Editing a nanobody against a DUF2019 protein

The target is a DUF2019 domain-containing protein from Hyphomicrobiales.

Target sequence: MKRAKLENMSVDQLVGRYAEVGVALEKAELMGEIGRVNRLFGQIIALERELRARGCDARLALFALYDHPSPQVRLNAAKATLGVASDAAKRVIQDIYDTESGPQALDGGMTLRFLENGVFKPD

Starting nanobody, numbered sequentially along the chain: QLQLVESGGGLVQAGGSMRLSCAASGTFTINSWGWHRQAPGKQRELVAKIWREFTIYDDSVKGRFTISRDNTKNTVYLQMNSLKVEDTAVYYCAAYRYSPGLKTYWGQGTQVTVSS

Co-folded model of the target and the binder:
């Protein structure tokens, strides 16, 4: 993540950055670059934390990413909004599980199973 | 350039109903829309969002307001029932489109005034 302070970014800028990091994460996973994957995941968490800190409306801005061409971006946005947009987010994850064959589909399937059995309780 | 044109609004008695419409100019299909409102002296707040057939409402309007869309007309609606004085605000439609970065398009706003 660039050292630019997230607190100075607009919601639109945060969401745009979230999508960029998600695309980079997808590529790092494909290339088996474990260190890069870990670093990029840390950036995703920091962006999600900032959006959450700004309130529900900022968090729901991730709705715009539900139609992103990258399945990793769609998955990240859906998981981040399960607590505030449960039915829509589940639909995004289900579509990924049904149509993708990579690690995003596996992650999506596990997420849906943990939601169904109550192990994962999104907020 | 995408432009949003709102219609509807005006004066209504408490308990009444009103429907707002917002049409987008241009050839883009819009799947993600929102309605926001701003009361005097307050910050703009989310009222409702829609993505495809899925809807989200602020707690203060659940059960009273309904967001819907018509893809063939590139239009979003807000049906407001059981209106209260505290619903008085300028209402703005929003369209959300991902193009290099998120871009939010706003309507000009329409006044809704609920009298007792």
């Amino acid at each position: 993540m660039k050292r630019a302070k997230l607190e100075n970014m607009s919601v639109d800028q945060l969401v745009g950055r979230y999508a960029e990091v998600g695309v980079a994460l997808e590529k790092a996973e494909l290339m088996g670059e474990i260190g890069r994957v870990n670093r990029l995941f840390g950036q995703i968490i920091a962006l999600e934390r900032e959006l959450r800190a700004r309130g529900c409306d900022a968090r729901l801005a991730l709705f715009a990413l539900y139609d992103h061409p990258s399945p990793q971006v769609r998955l990240n946005a859906a998981k981040a909004t399960l607590g505030v947009a449960s039915d829509a987010a589940k639909r995004v994850i289900q579509d990924i599980y049904d149509t993708e064959s990579g690690p995003q589909a596996l992650d999506g399937g596990m997420t849906l199973r943990f939601l169904e059995n109550g192990v994962f309780k999104p907020d | 350039q995408l432009q949003l044109v709102e219609s509807g609004g005006g004066l209504v008695q408490a308990g009444g109903s009103m429907r707002l419409s917002c049409a987008a100019s241009g050839t883009f299909t819009i799947n993600s829309w929102g309605w926001h409102r701003q009361a005097p002296g307050k910050q703009r707040e989310l009222v409702a969002k829609i993505w495809r057939e899925f809807t989200i409402y602020d707690d203060s309007v659940k059960g009273r307001f309904t967001i819907s869309r018509d893809n063939t007309k590139n239009t979003v609606y807000l049906q407001m029932n059981s209106l209260k004085v505290e619903d008085t605000a300028v209402y703005y439609c929003a369209a959300y489109r991902y193009s290099p970065g998120l871009k939010t398009y706003w309507g000009q706003g329409t006044q809704v005034t609920v009298s007792s």

Every structure here, and every verdict on whether an edit helps, harms or preserves binding, is computed rather than measured.

Q: Binder W51, in CDR2, lies against target F63, Y66, D67, A88, R91 and V92 and hydrogen-bonds to D67. Does W51Y improve complementarity at the interface?

A: No, predicted binding worsens sharply, and no reliable pose emerges. Tryptophan's broader ring probably matters in this particular sequence. The starting design remains the parent sequence.

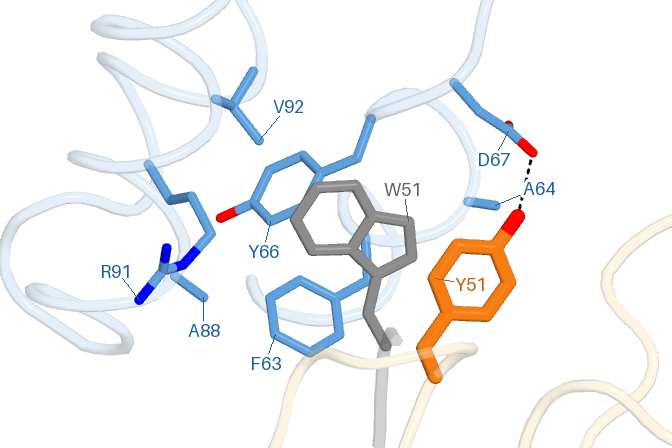
W51Y near target F63, Y66 and D67, with the old side chain gray, the new one orange and target residues blue. Only one of the repeated predictions is pictured each time, with dashes for its possible hydrogen bonds; the text goes by what most predictions agree on, which may be fewer bonds.

Q: Binder I56, in CDR2, touches target L60, F63 and A85. Does I56V improve binding, or is it a liability?

A: It improves predicted binding and joins the parent sequence. Valine keeps the same neighbors, while binder T104 gains a hydrogen bond to target D12. The smaller hydrophobic side chain may let the nanobody settle more comfortably.

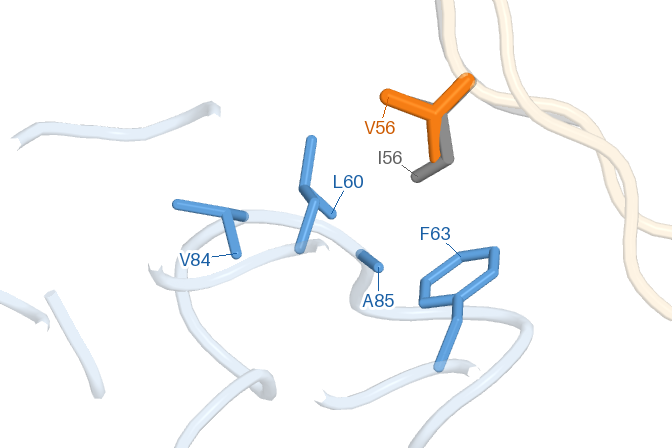
I56V beside target L60, F63, V84 and A85.

Q: Binder S32, in CDR1, grazes target F63 and A64, while binder F54, in CDR2, rests on target D87, A88 and R91. Does pairing S32A with F54Y hurt binding?

A: Yes, predicted binding suffers, and the candidate is dropped. Alanine just brushes target F63, and tyrosine keeps the old ring's partners. Binder Y96 now meets target A64, while binder E53 loses its salt bridge to target R91. Neither edit can be blamed alone.

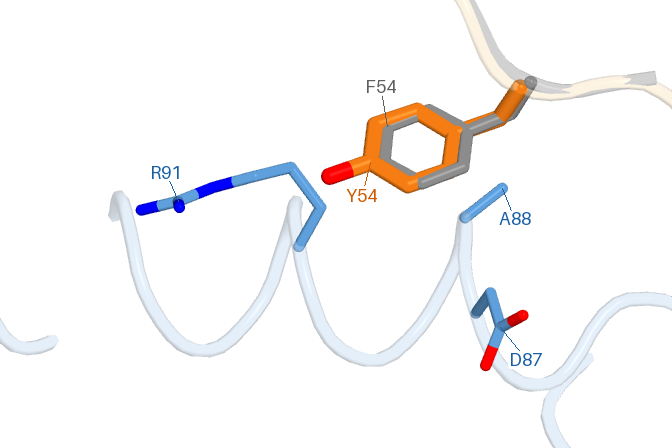
F54Y beside target D87, A88 and R91.

Q: Does F54M, replacing the binder's ring against target D87, A88 and R91 with a flexible chain, strengthen its hold?

A: No, modelled binding gets weaker, so F54 stays. Methionine reaches the same residues, but binder W51 loses target A88, and binder Y98 and T104 lose hydrogen bonds to target H68 and D12, respectively. A rigid ring may brace the wider interface better.

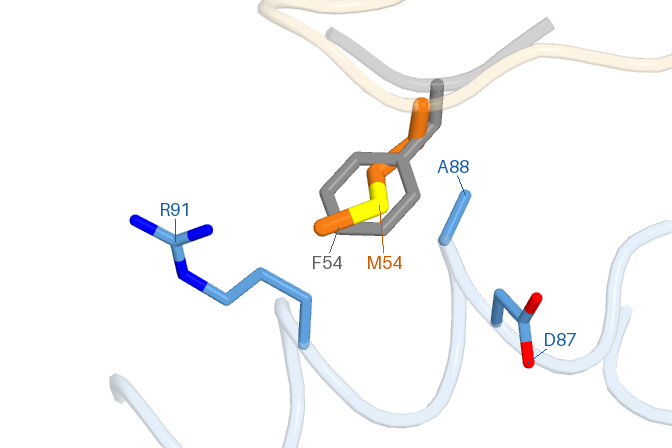
F54M beside target D87, A88 and R91.

Q: What would you anticipate from F54D, which puts an acid where the binder's ring meets target D87, A88 and R91?

A: A steep predicted decline, with no dependable pose, so the edit is discarded. Aspartate offers little packing surface, and its negative charge may be repelled by target D87.

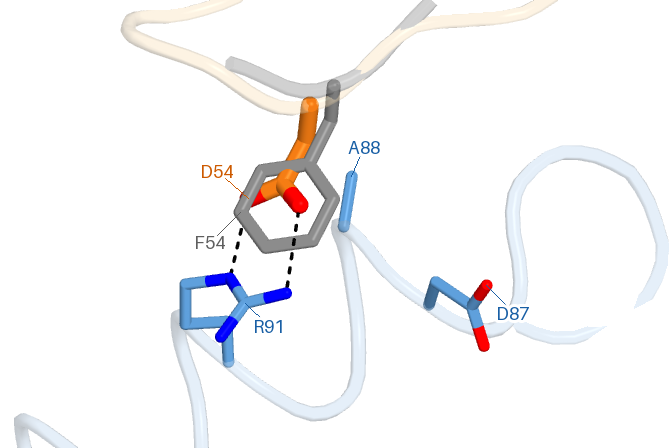
F54D beside target D87, A88 and R91.

Q: Binder F54 covers target D87, A88 and R91. Binder Y98, in CDR3, touches target L65 and hydrogen-bonds to target H68. Does the F54N, Y98F candidate show enhanced affinity over the parent sequence?

A: No, predicted affinity is greatly diminished, and neither edit is kept. The binder cannot be placed with confidence. Losing the ring at 54, the hydroxyl at 98, or both could be responsible.

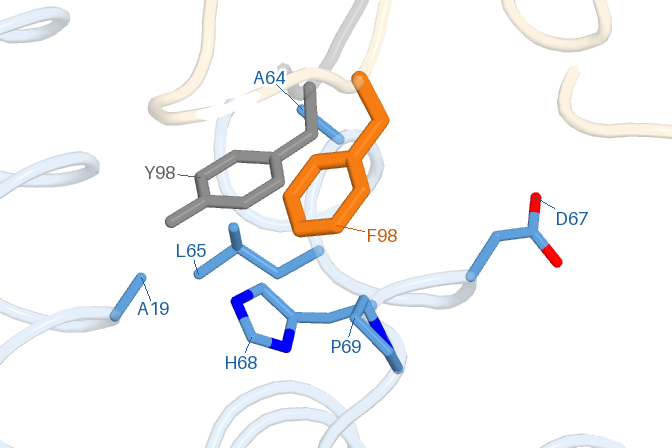
Y98F overlaid on the parent sequence's pose, near target A19, L65 and H68.

Q: Binder S32 skims target F63 and A64, and binder F54 contacts target D87, A88 and R91. Do S32A and F54D together improve complementarity?

A: No, computed binding is far worse and the pose is uncertain, so both are set aside. F54D alone does the same, making aspartate the likely cause.

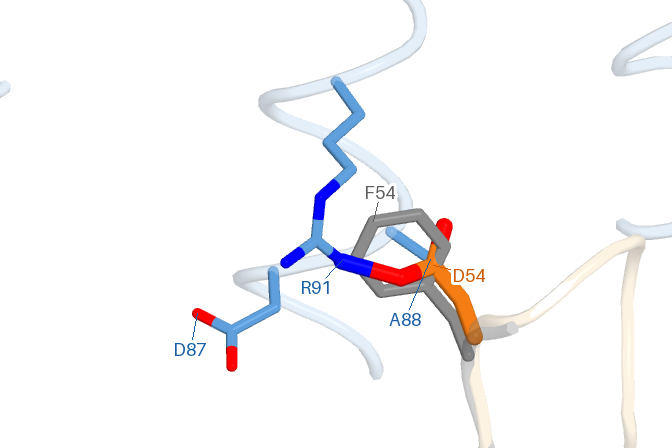
The F54D edit with target D87, A88 and R91.

Q: Binder W51 spans the patch around target F63, D67 and R91, while binder L102, in CDR3, touches target V15 and A64. Does W51R with L102H improve binding, or is it a liability?

A: The pair is a serious predicted liability, yields no credible pose and is rejected. Arginine could be repelled by target R91, and histidine may suit leucine's nonpolar neighbors poorly, but the effects cannot be separated.

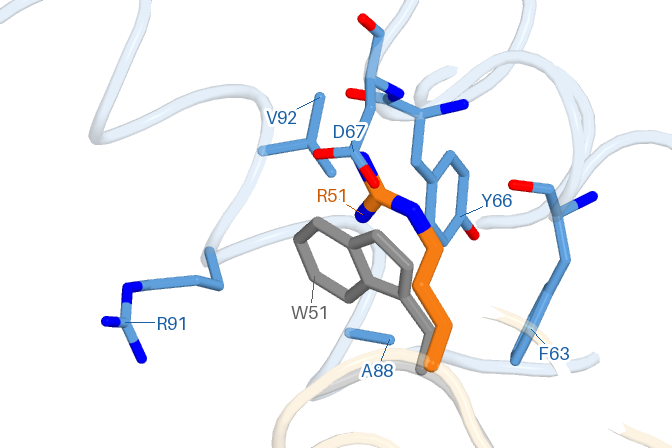
W51R overlaid on the parent sequence's pose, near target F63, D67 and R91.

Q: Binder F54 sits against target D87, A88 and R91, while its CDR2 neighbor T55 makes no lasting target contact. Does combining F54Y and T55A hurt binding?

A: No, it is predicted to help, and both edits enter the parent sequence. Tyrosine keeps the same packing. Binder R52 and E53 lose salt bridges to target D67 and R91, respectively, and binder Y98 loses its hydrogen bond to target H68. These contacts do not explain the gain.

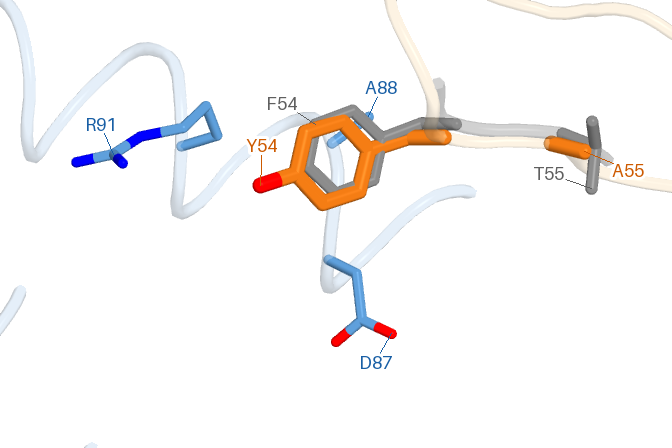
F54Y and T55A with target D87, A88 and R91.

Q: Binder S32 lightly touches target F63 and A64, and binder Y54 lies on target D87, A88 and R91. Do S32A and Y54D strengthen the binder's hold?

A: No, predicted binding gets much weaker, with no convincing pose, and the parent sequence stands. Trading a ring for an acid is again the likely problem.

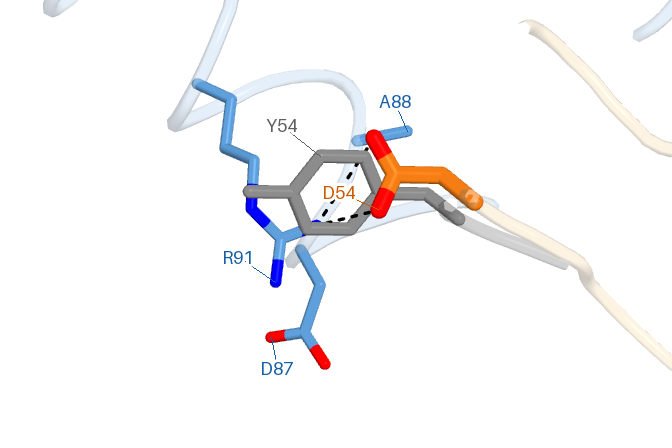
Y54D beside target D87, A88 and R91.

Q: What would you expect from Y54D alone, replacing the binder's tyrosine against target D87, A88 and R91?

A: A large predicted decline, so Y54 stays. Aspartate touches target A88 and forms a salt bridge with target R91, but no longer contacts target D87. The charge pair apparently cannot make up for the ring's packing.

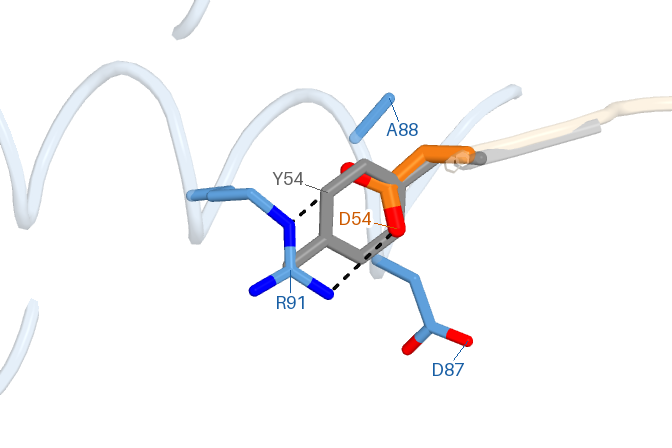
The Y54D edit with target D87, A88 and R91.

Q: Binder S32 grazes target F63 and A64, while binder P100, in CDR3, has no consistent target contact. Does the S32A, P100K candidate show enhanced affinity over the parent sequence?

A: Yes, predicted affinity is enhanced, and both edits carry forward. Alanine now rests against target F63, while the new lysine finds no steady partner. Binder N31 gains contact with target A64, and binder H36 hydrogen-bonds to target D57, though binder K49 loses its hydrogen bond to the target L60 backbone. Closer packing may help, but neither edit earns the credit alone.

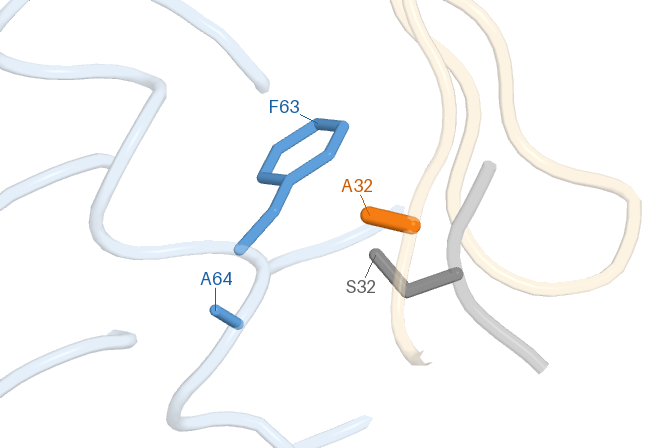
S32A beside target F63 and A64.

Q: Binder W51 contacts target F63, Y66, D67, A88, R91 and V92. Binder Y54 touches target D87, A88 and R91, hydrogen-bonding to the last. Do W51Y and Y54F improve complementarity?

A: No, predicted binding is about unchanged, and the parent sequence stays. Binder Y51 keeps target F63, Y66 and the D67 hydrogen bond, while binder F54 keeps its packing without a hydrogen bond. Binder E53 regains its salt bridge to target R91, and binder V56 loses target F63. W51Y is costly in the starting design, so its effect seems to depend on the surrounding sequence.

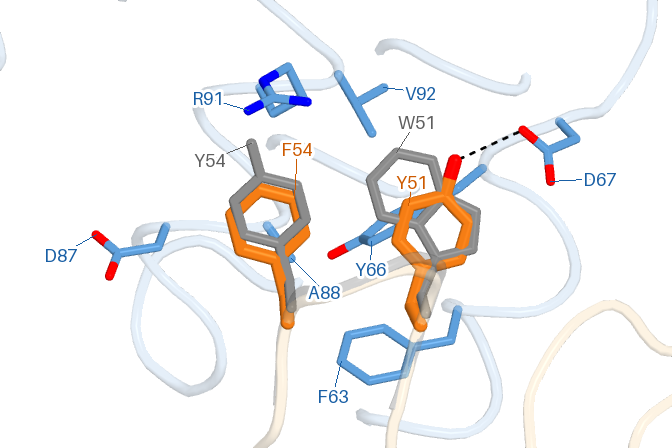
W51Y and Y54F with target F63, Y66, D67, D87 and R91.

Q: Binder A32 meets target F63. Binder R52, in CDR2, forms a salt bridge with target D95, close to the like-charged target R91. Does A32G with R52K improve binding, or is it a liability?

A: It is a major predicted liability with no reliable pose, and is dropped. Glycine removes a packing methyl and may loosen the loop, while lysine may not match arginine's reach. Either could matter.

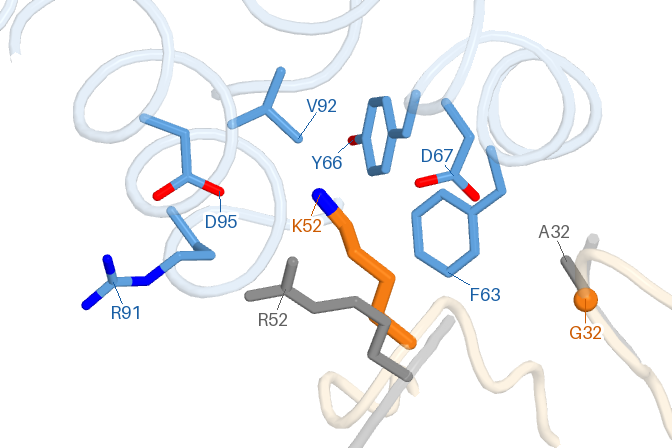
R52K and A32G overlaid on the parent sequence's pose, near target F63, R91 and D95.

Q: Binder Y98 now nestles against target A19, A64, L65 and H68. Before Y98F goes on an order sheet, does it hurt binding?

A: Yes, predicted binding suffers badly, so tyrosine stays. Phenylalanine keeps those partners except target A64, and binder H36 loses its packing against target D57. The hydroxyl appears important, though these modest contact changes do not explain so large a drop.

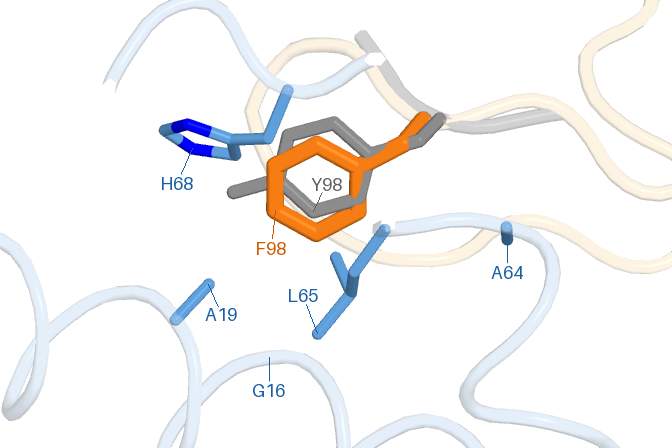
Y98F among target A19, A64, L65 and H68.

Q: Binder K49, in CDR2, makes a salt bridge with target D57, hydrogen-bonds to its backbone, and lies along target L60 and F63. Does K49F strengthen the binder's grip?

A: No, modelled binding gets far weaker, and lysine is retained. Phenylalanine keeps target L60 and F63 but loses D57. Binder H36 also loses its hydrogen bond to that aspartate, and binder V56 loses target L60. Lysine's charged tip probably supplies an anchor that a ring cannot.

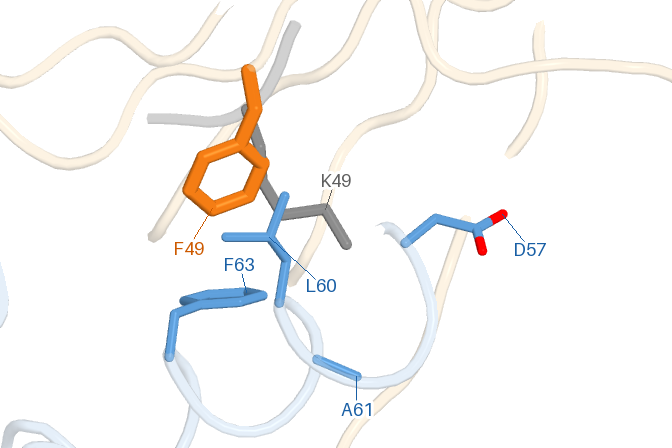
K49F near target D57, L60 and F63.

Q: Binder R52 pairs with target D95, and binder Y54 covers target D87, A88 and R91. What would you anticipate from R52H with Y54R?

A: A severe predicted decline without a trustworthy pose, so neither is adopted. Histidine may forfeit the salt bridge, and the new arginine may be repelled by target R91.

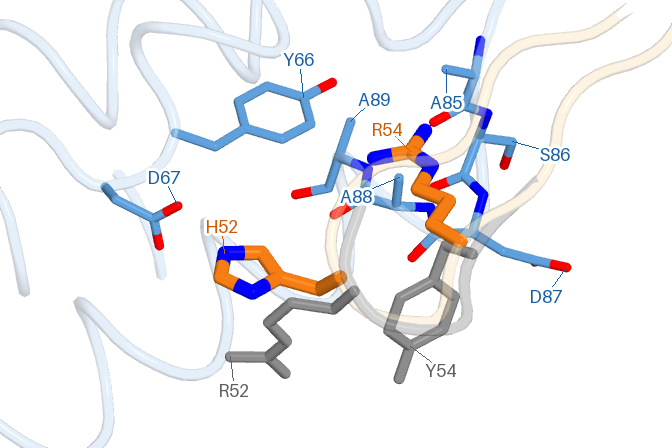
Y54R and R52H overlaid on the parent sequence's pose, near target Y66, D67, D87 and A88.

Q: Binder A32 touches target F63, and binder L102 touches target D12, V15 and A64. Does the A32K, L102K candidate show enhanced affinity over the parent sequence?

A: No, expected affinity falls sharply, the pose is unresolved, and the candidate is discarded. Long, charged side chains probably fit poorly at one or both of these largely nonpolar sites.

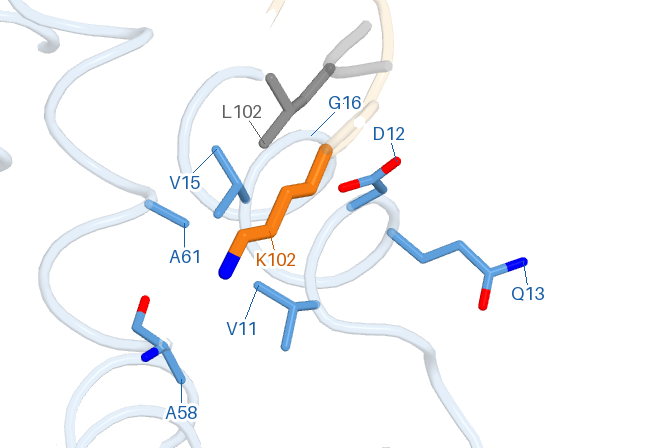
L102K overlaid on the parent sequence's pose, near target D12, V15 and A61.

Q: Binder K49 engages target D57, L60 and F63, while binder W51 covers the patch around target Y66, D67 and R91. Do K49I and W51N improve complementarity?

A: No, predicted binding worsens greatly, and the parent sequence stands. The nanobody takes a different pose, with isoleucine on target M110 and F114 and asparagine just reaching target V119. Removing both the charge and the ring probably leaves too little to hold the original site.

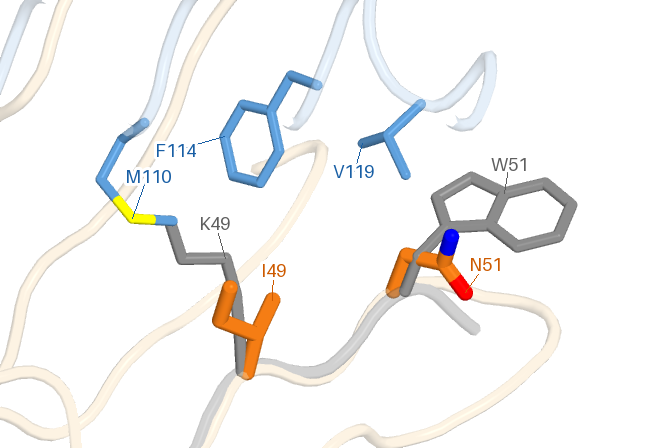
W51N and K49I near target M110, F114 and V119, with the old binder overlaid on the candidate's pose.

The best design carries S32A, F54Y, T55A, I56V and P100K. It is predicted to bind far better than the start, with a confidently modelled interface.

Final sequence: QLQLVESGGGLVQAGGSMRLSCAASGTFTINAWGWHRQAPGKQRELVAKIWREYAVYDDSVKGRFTISRDNTKNTVYLQMNSLKVEDTAVYYCAAYRYSKGLKTYWGQGTQVTVSS

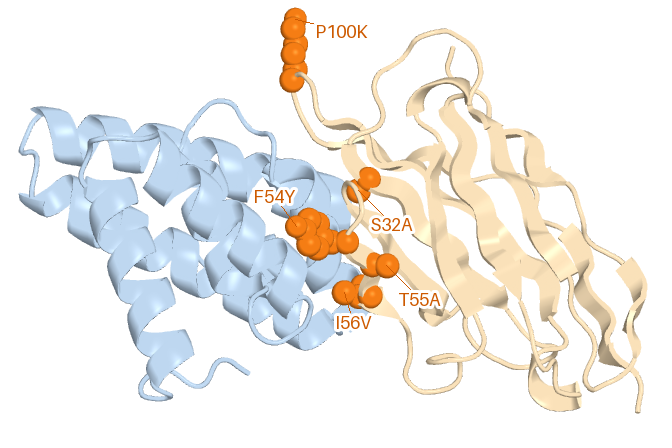
The final complex, with the target pale blue, the binder pale orange and side chains that differ from the start as orange spheres.

The predictions favor a binder that covers this mostly helical site with CDR2 aromatics flanked by positive charges. Binder position 51 suits tryptophan, which spreads across target F63, Y66 and their neighbors and hydrogen-bonds to target D67, though tyrosine is tolerated in one background. Position 54 suits tyrosine or phenylalanine against target D87, A88 and R91. Binder K49 pairs with target D57, supported by framework H36 and L46. Binder R52 pairs with target D95, although its contribution is never tested alone.

Around that core, the predictions favor compact valine at binder position 56 and tyrosine, hydroxyl included, at 98. Alanine at 32 and leucine at 102 fit their largely nonpolar patches, though that evidence comes from paired edits. The clearest things to avoid are aspartate at 54 and phenylalanine at 49 or 98, with methionine at 54 a smaller setback. Candidates that add positive charge at 32, 51, 54 or 102 also fare poorly in the predictions, always alongside a second edit.